Q: What surface of the target does the binder cover?

A: The target is a DsrE family protein from Campylobacterales, and the binder is a nanobody. It lies across a lysine-rich stretch of strands and the helices and loops on either side. Every structure and every effect on binding here comes from computation, not experiment.

Q: Here is the target sequence: MSKSNLLIVWSNGDEEVANKFPLLYSSVILERQYWEKAHLILWGPSIKLAKKDKEIQKKLIEIQKTGVKMSACIVCVEDYKAIKELEKLNIKIKHTGELLTKALKSEKWAVMTI

And here is the starting nanobody: EVQLVESGGGLVQAGGSLRLSCAASGFTGEILRTTWYRQAPGKEREWVAAIYLNGFTRYADSVKGRFTISRDNSKNTVYLQMNSLKPEDTAVYYCNVWESDGDVLGEDYWGQGTQVTVSS

What does E30R/G102Q do to this design?

A: Predicted affinity is about unchanged, so the start remains the working design. In CDR1, Glu30 only grazes target Asn90, whereas arginine rests against it and hydrogen bonds to target Gln64. In CDR3, Gln102 lacks glycine's backbone hydrogen bond to target Lys69. The loop gains backbone bonds elsewhere but loses a salt bridge to target Lys92, so gains and losses may cancel.

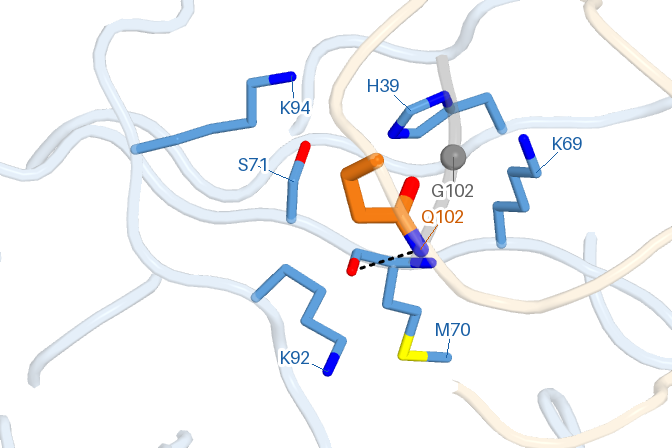
G102Q near target Lys69 and Lys94, with the old binder laid onto the new pose, the old residue in gray, the new in orange and the target's in blue. In every panel, a dashed line is a polar contact in that particular model; the text goes by what most predictions agree on, which may be fewer bonds.

Q: What about Y52W/D101S?

A: The variant is predicted to bind more weakly and is set aside. Tyr52 in CDR2 touches target Leu30 and hydrogen bonds to the backbone of target Glu36, while the bulkier tryptophan only skims the surface. In CDR3, serine gives up Asp101's salt bridge to target Lys92. Either loss could matter.

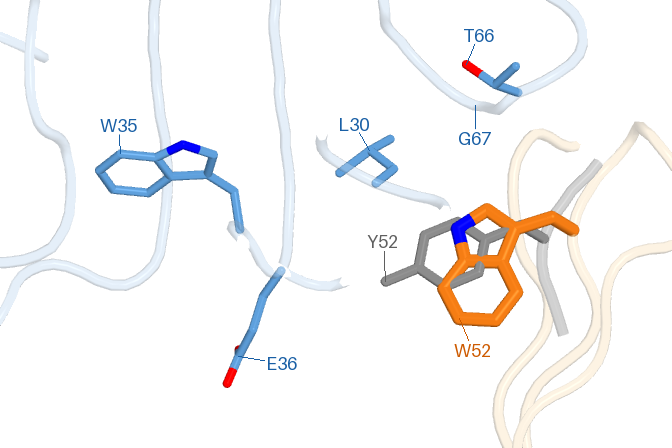
Y52W beside target Leu30, Glu36 and Thr66.

Q: And S100K/V104D, both in CDR3?

A: Predicted affinity falls. Binder Ser100 has little contact, but Val104 nestles against target His39, Leu99 and Trp109. The variant has no reliable placement, so its contacts are unknown. Aspartate may suit that largely nonpolar patch poorly, and the new lysine may be repelled by target Lys69 and Lys92.

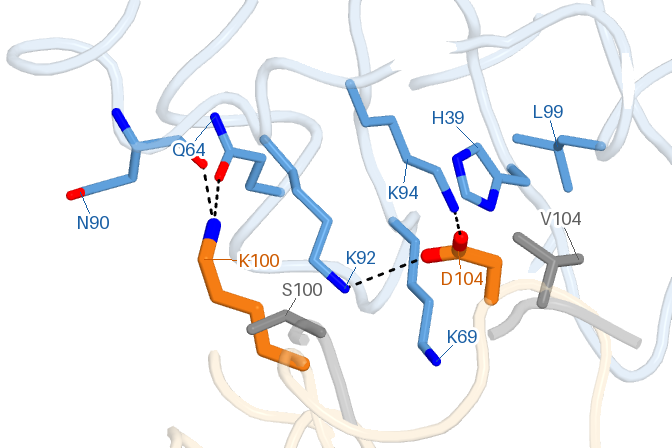
S100K/V104D with target His39, Lys69, Lys92 and Leu99.

Q: How does L32V/G102A fare?

A: The predicted effect is strongly negative. Leu32 in CDR1 lies against target Gly67 and Lys69, and binder Gly102 bonds to that lysine through its backbone. Valine has less reach than leucine, and alanine restricts a backbone more than glycine, but the modelled complex is too uncertain to confirm either explanation.

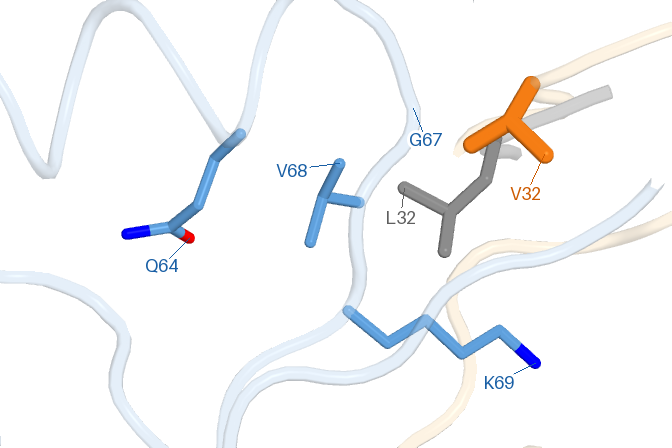
L32V near target Gly67, Val68 and Lys69.

Q: What happens with Y52M/F56H in CDR2?

A: This variant is less likely to bind, by the model, and has no dependable pose. Methionine removes the ring and hydroxyl with which binder Tyr52 meets target Leu30 and Glu36. Histidine puts a smaller, more polar ring where binder Phe56 leans on target Glu31. Poorer packing is a plausible cause.

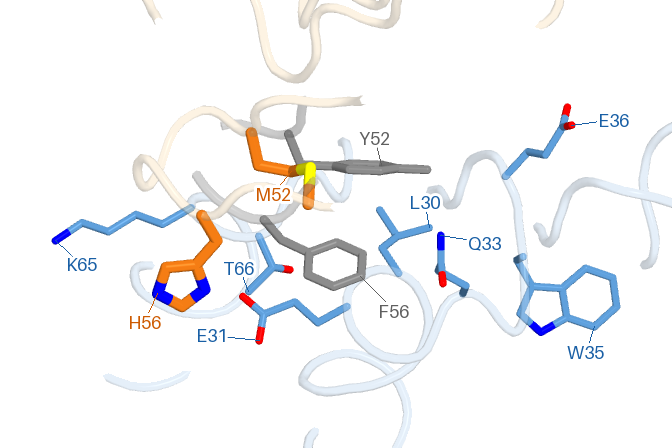
Y52M/F56H with target Leu30, Glu31 and Glu36.

Q: And L32F/V104P?

A: Predicted affinity decreases, and the start is still the working design. Phenylalanine adds bulk beside target Gly67 and Lys69. Proline constrains CDR3 and removes a backbone NH where valine meets target His39, Leu99 and Trp109. Either could disturb the fit, though the new contacts cannot be trusted.

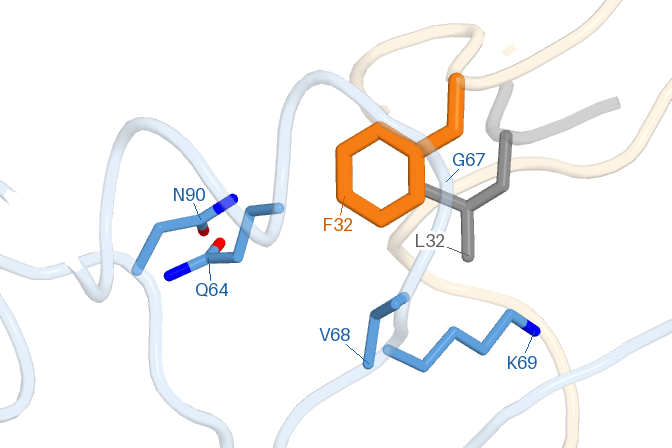
L32F near target Gln64, Gly67 and Lys69.

Q: What comes of W98F/V104A?

A: Predicted affinity falls sharply. Trp98 in CDR3 spreads across target Lys37, Ala38, Lys69 and Trp109, and binder Val104 also touches that target tryptophan. Both replacements are smaller and probably cover less surface, although the model cannot place this variant with any certainty.

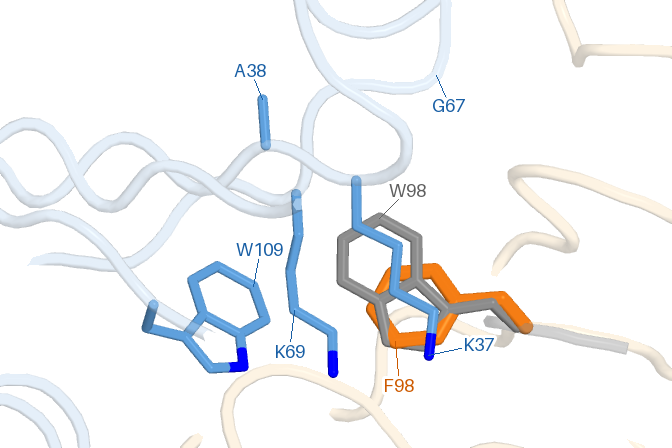
W98F near target Lys37, Lys69 and Trp109, with the variant laid onto the earlier design's pose.

Q: What about E99D/V104S?

A: Predicted affinity rises, and this becomes the working design. Binder Glu99 meets target Lys69 through a backbone hydrogen bond, whereas the shorter aspartate forms a salt bridge with it. Binder Ser104 trades valine's nonpolar contacts for a hydrogen bond to the same lysine. Binder Asp101 also gains a backbone bond there, losing its salt bridge to target Lys92. Gathering polar partners around one lysine may explain the gain, but neither change is tested alone.

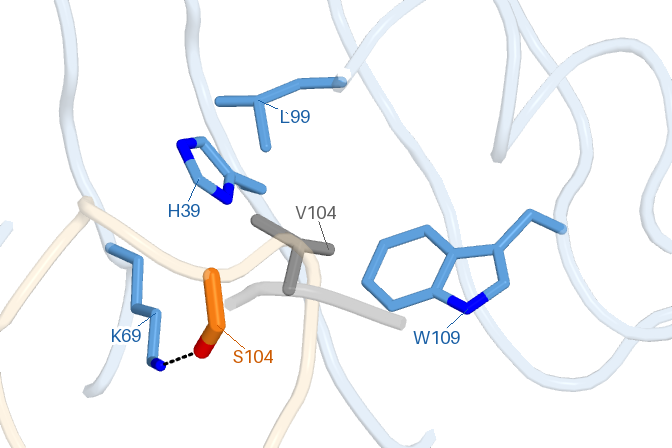
V104S with target His39, Lys69, Leu99 and Trp109.

Q: How does G29S/R58N compare with that?

A: It is predicted to bind more tightly, so both changes are carried forward. Position 29 in CDR1 has no lasting target contact before or after. In CDR2, Arg58 touches and hydrogen bonds to target Gln33. Asparagine's compact amide keeps a bond there and adds one to the backbone of target Glu31. Elsewhere, binder Ser104 gains a backbone bond to target His39, while binder Arg33 loses a salt bridge to target Glu36. The new bonds may outweigh the losses.

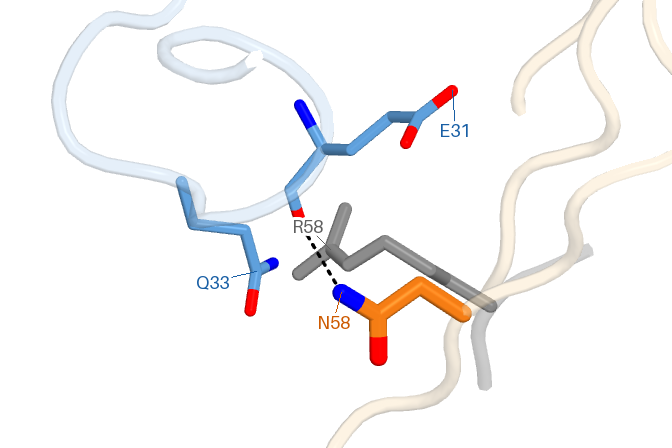
R58N beside target Glu31 and Gln33.

Q: And Y52F/S104T?

A: The predicted effect is positive, making this the working design. Going in, binder Tyr52 bonds to the backbone of target Leu30 and touches target Thr66. Without the hydroxyl, the ring settles against target Leu30, Glu31 and Thr66, which may be a snugger fit. Binder Thr104 adds a methyl group while keeping serine's bonds to target His39 and Lys69. Binder Ser100 also picks up a hydrogen bond to target Asn90.

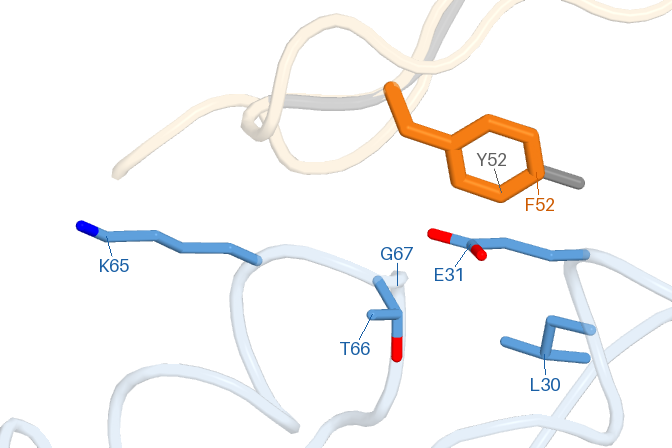
Y52F among target Leu30, Glu31 and Thr66.

Q: What does L32F/D103E do?

A: Predicted affinity decreases greatly, so neither change is kept. Asp103 in CDR3 rests on target Lys92 and holds target Lys94 by a salt bridge and a backbone bond. The longer glutamate instead lies near target Glu98, a like charge. Binder Phe32 touches target Lys69 where leucine touches target Gly67. The whole nanobody shifts, and CDR2 loses contacts with target Leu30 and Thr66.

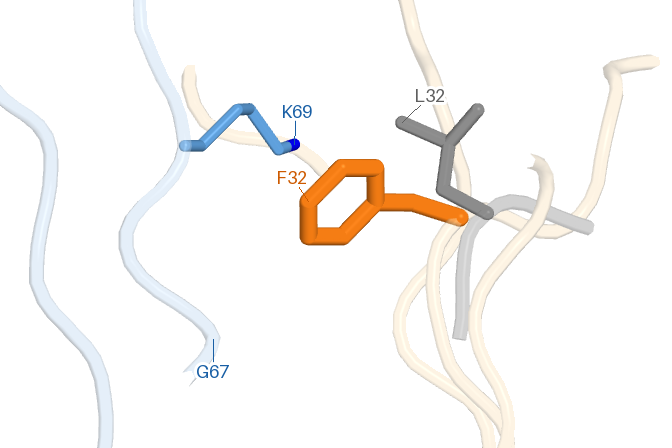
L32F near target Gly67 and Lys69, with the old binder laid onto the new pose.

Q: What about G102E/E107G in CDR3?

A: The variant is much less likely to bind, by the model. Binder Glu102 leans on target Lys92, where glycine only brushes the surface. However, binder Gly107 loses glutamate's backbone bond to target Lys69, and binder Asp99 swaps its salt bridge with that lysine for a backbone bond. Relocating a flexible glycine may unsettle the loop.

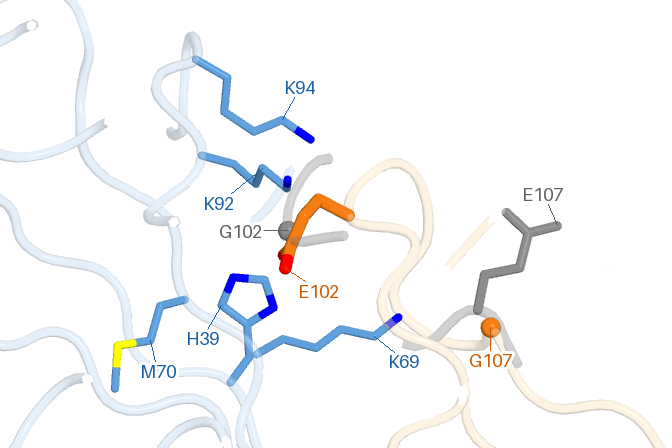
G102E/E107G with target Lys69, Lys92 and Lys94.

Q: And L105T/G106R, in the same loop?

A: Predicted affinity falls steeply. Binder Leu105 fits against target Leu7, Lys102, Ala103 and Trp109 and makes a backbone bond to target His39. The smaller, polar threonine retains only target Lys102. Binder Arg106 finds no stable partner, whereas glycine has a backbone bond to target Lys37. Both lost packing and lost backbone bonds probably contribute.

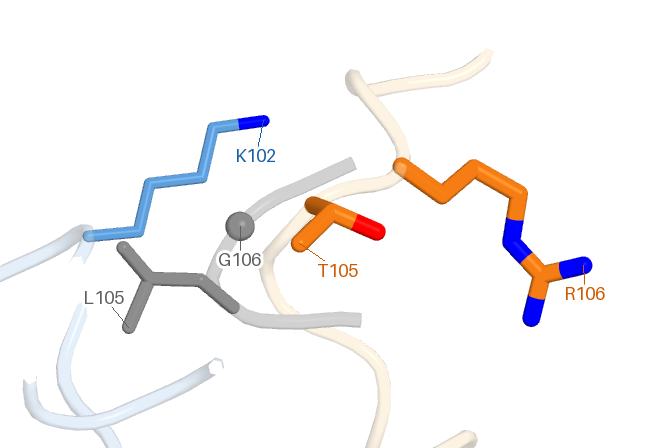
L105T/G106R near target Lys102, with the old binder laid onto the new pose.

Q: How does F52M/L105M turn out?

A: It is predicted to bind far more weakly. Binder Met105 preserves most of leucine's contacts, missing target Leu7. Binder Met52 hardly reaches the target, giving up the ring's fit against target Leu30, Glu31 and Thr66. Hydrogen bonds to target Gln33 and Asn90 also disappear. The contacts suggest more damage at position 52, though the changes are not separated.

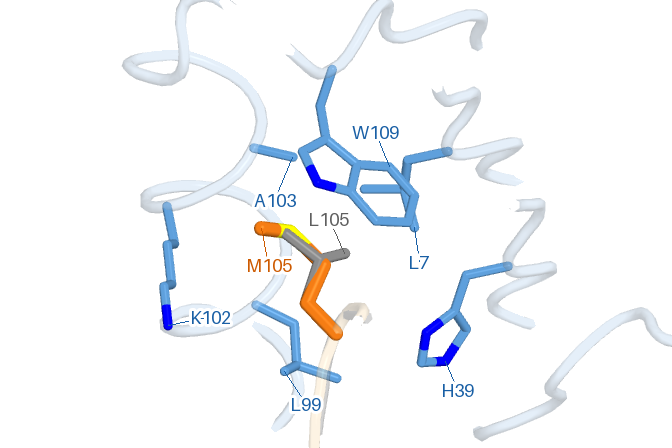
L105M with target Leu7, Lys102, Ala103 and Trp109.

Q: What about L53I/S100T?

A: The predicted effect is large and negative. Leu53 in CDR2 lies against target Lys65 and pairs with it backbone to backbone, while binder Ser100 bonds to target Asn90. Both replacements branch close to the backbone, which might strain these arrangements. With no trustworthy pose, the cause stays open.

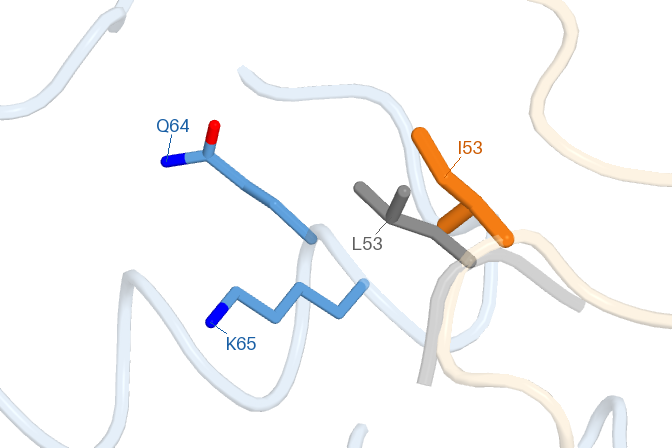
L53I beside target Gln64 and Lys65.

Q: And F52L/S100A?

A: Predicted affinity decreases markedly. Binder Leu52 still meets target Glu31 and Thr66 but misses target Leu30. Binder Ala100 has no hydroxyl for target Asn90, and binder Asn58 loses its bond to target Gln33. Modest losses in separate loops may add up.

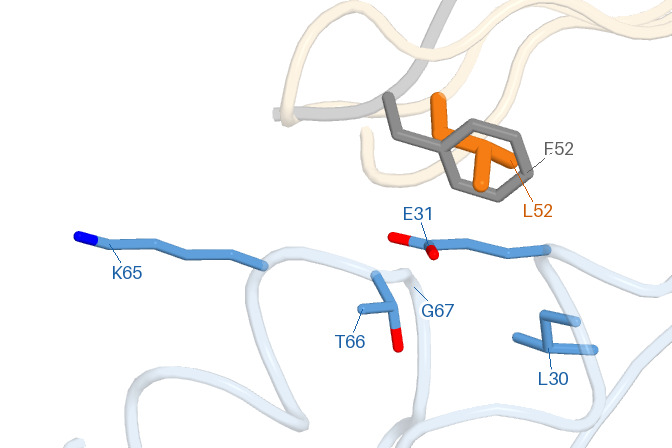
F52L among target Leu30, Glu31 and Thr66.

Q: What happens with L53F/D101Y?

A: By the model, binding becomes much less likely. Binder Tyr101 keeps aspartate's backbone bond to target Lys69 and touches target Lys92, but removes a negative charge among these lysines. Binder Phe53 stays against target Lys65 without leucine's backbone pairing. The lost charge, the lost bond or both may be responsible.

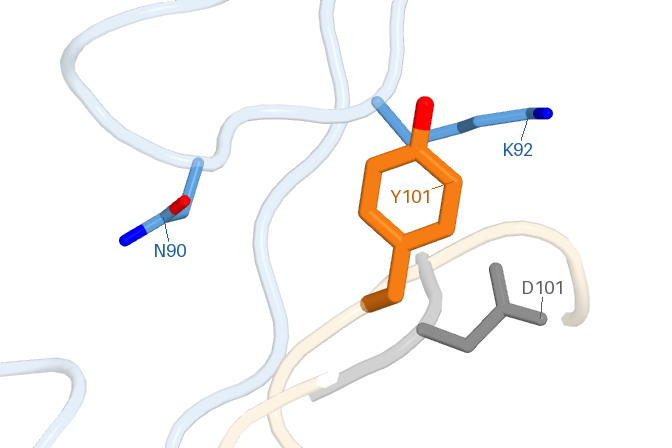
D101Y near target Asn90 and Lys92.

Q: How about R33I/F52A?

A: Predicted affinity falls. In CDR1, isoleucine exchanges Arg33's hydrogen bond to the backbone of target Glu36 for contact with target Gly67. Binder Ala52 reaches only target Thr66. New contacts, including framework Trp47 against target Glu36, may partly compensate, but the contacts do not settle why this variant suffers less than the one with leucine at 52.

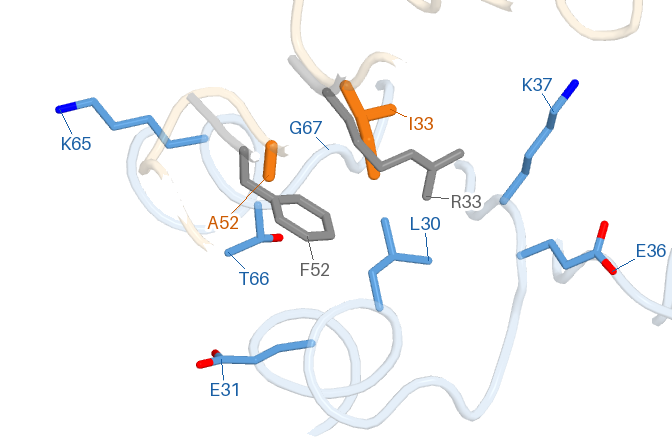
R33I/F52A with target Leu30, Glu36, Thr66 and Gly67.

Q: And L53N/F56Y?

A: The variant is predicted to bind much more weakly and is not kept. Binder Tyr56 rests on target Glu31 just as phenylalanine does. Binder Asn53 touches target Lys65 but loses the backbone pairing, and binder Ser100 lets go of target Asn90. As with L53F, the side chain at 53 seems to influence where the backbone lies.

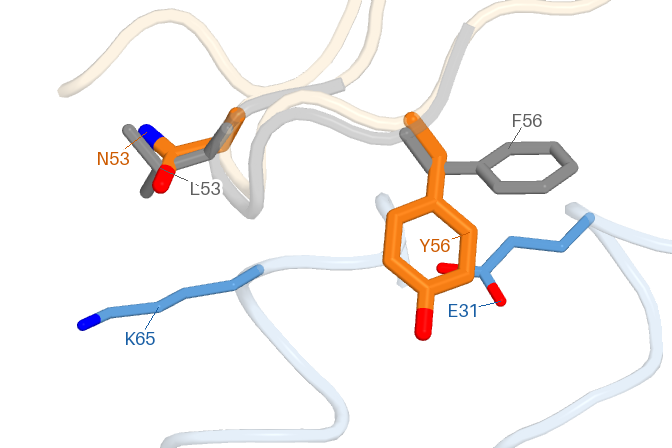
L53N/F56Y beside target Glu31 and Lys65.

Q: Which design comes out best overall?

A: The one carrying G29S/Y52F/R58N/E99D/V104T. It is predicted to bind far more tightly than the start, and its interface is modelled with confidence.

Its sequence is: EVQLVESGGGLVQAGGSLRLSCAASGFTSEILRTTWYRQAPGKEREWVAAIFLNGFTNYADSVKGRFTISRDNSKNTVYLQMNSLKPEDTAVYYCNVWDSDGDTLGEDYWGQGTQVTVSS

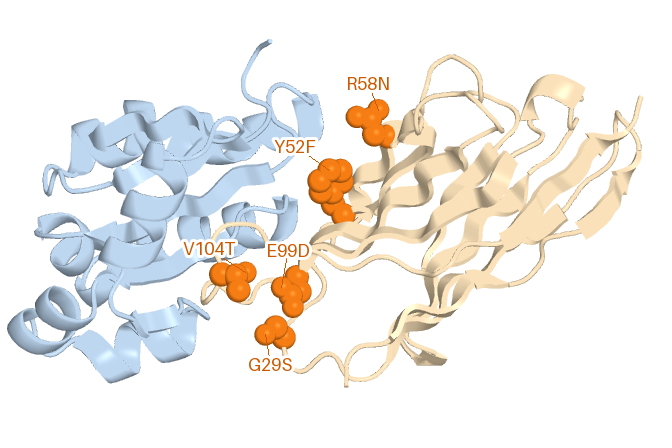
The whole final complex, with the target pale blue, the binder pale orange and the side chains that differ from the start as orange spheres.

Q: So what does this target want from a binder?

A: The changes come in pairs, so preferences at single positions are inferences. In CDR3, the predictions favor acidic and small polar residues facing the lysines: binder Asp99 and a serine or threonine at 104 for target Lys69, binder Asp103 for target Lys94, and binder Asp108 for target Lys37. Binder Ser100 offers a hydroxyl to target Asn90. Larger nonpolar side chains supply the packing, with binder Trp98 across target Lys37, Gly67 and Lys69, and binder Leu105 against target Leu7 and Trp109.

In CDR2, they favor phenylalanine at 52 against target Leu30, Glu31 and Thr66, leucine at 53 for the backbone pairing with target Lys65, and Phe56 and Asn58 beside target Glu31. In CDR1, they favor keeping Leu32 and Arg33.

The predictions disfavor variants that put tryptophan or a nonaromatic residue at binder position 52, shrink Trp98, or put aspartate, proline or alanine at 104. They also argue against disturbing the backbone bonds of binder residues 105 to 107. Even conservative swaps, such as leucine to isoleucine or aspartate to glutamate, appear in variants with large predicted losses, so side-chain shape and reach seem to matter here alongside chemistry.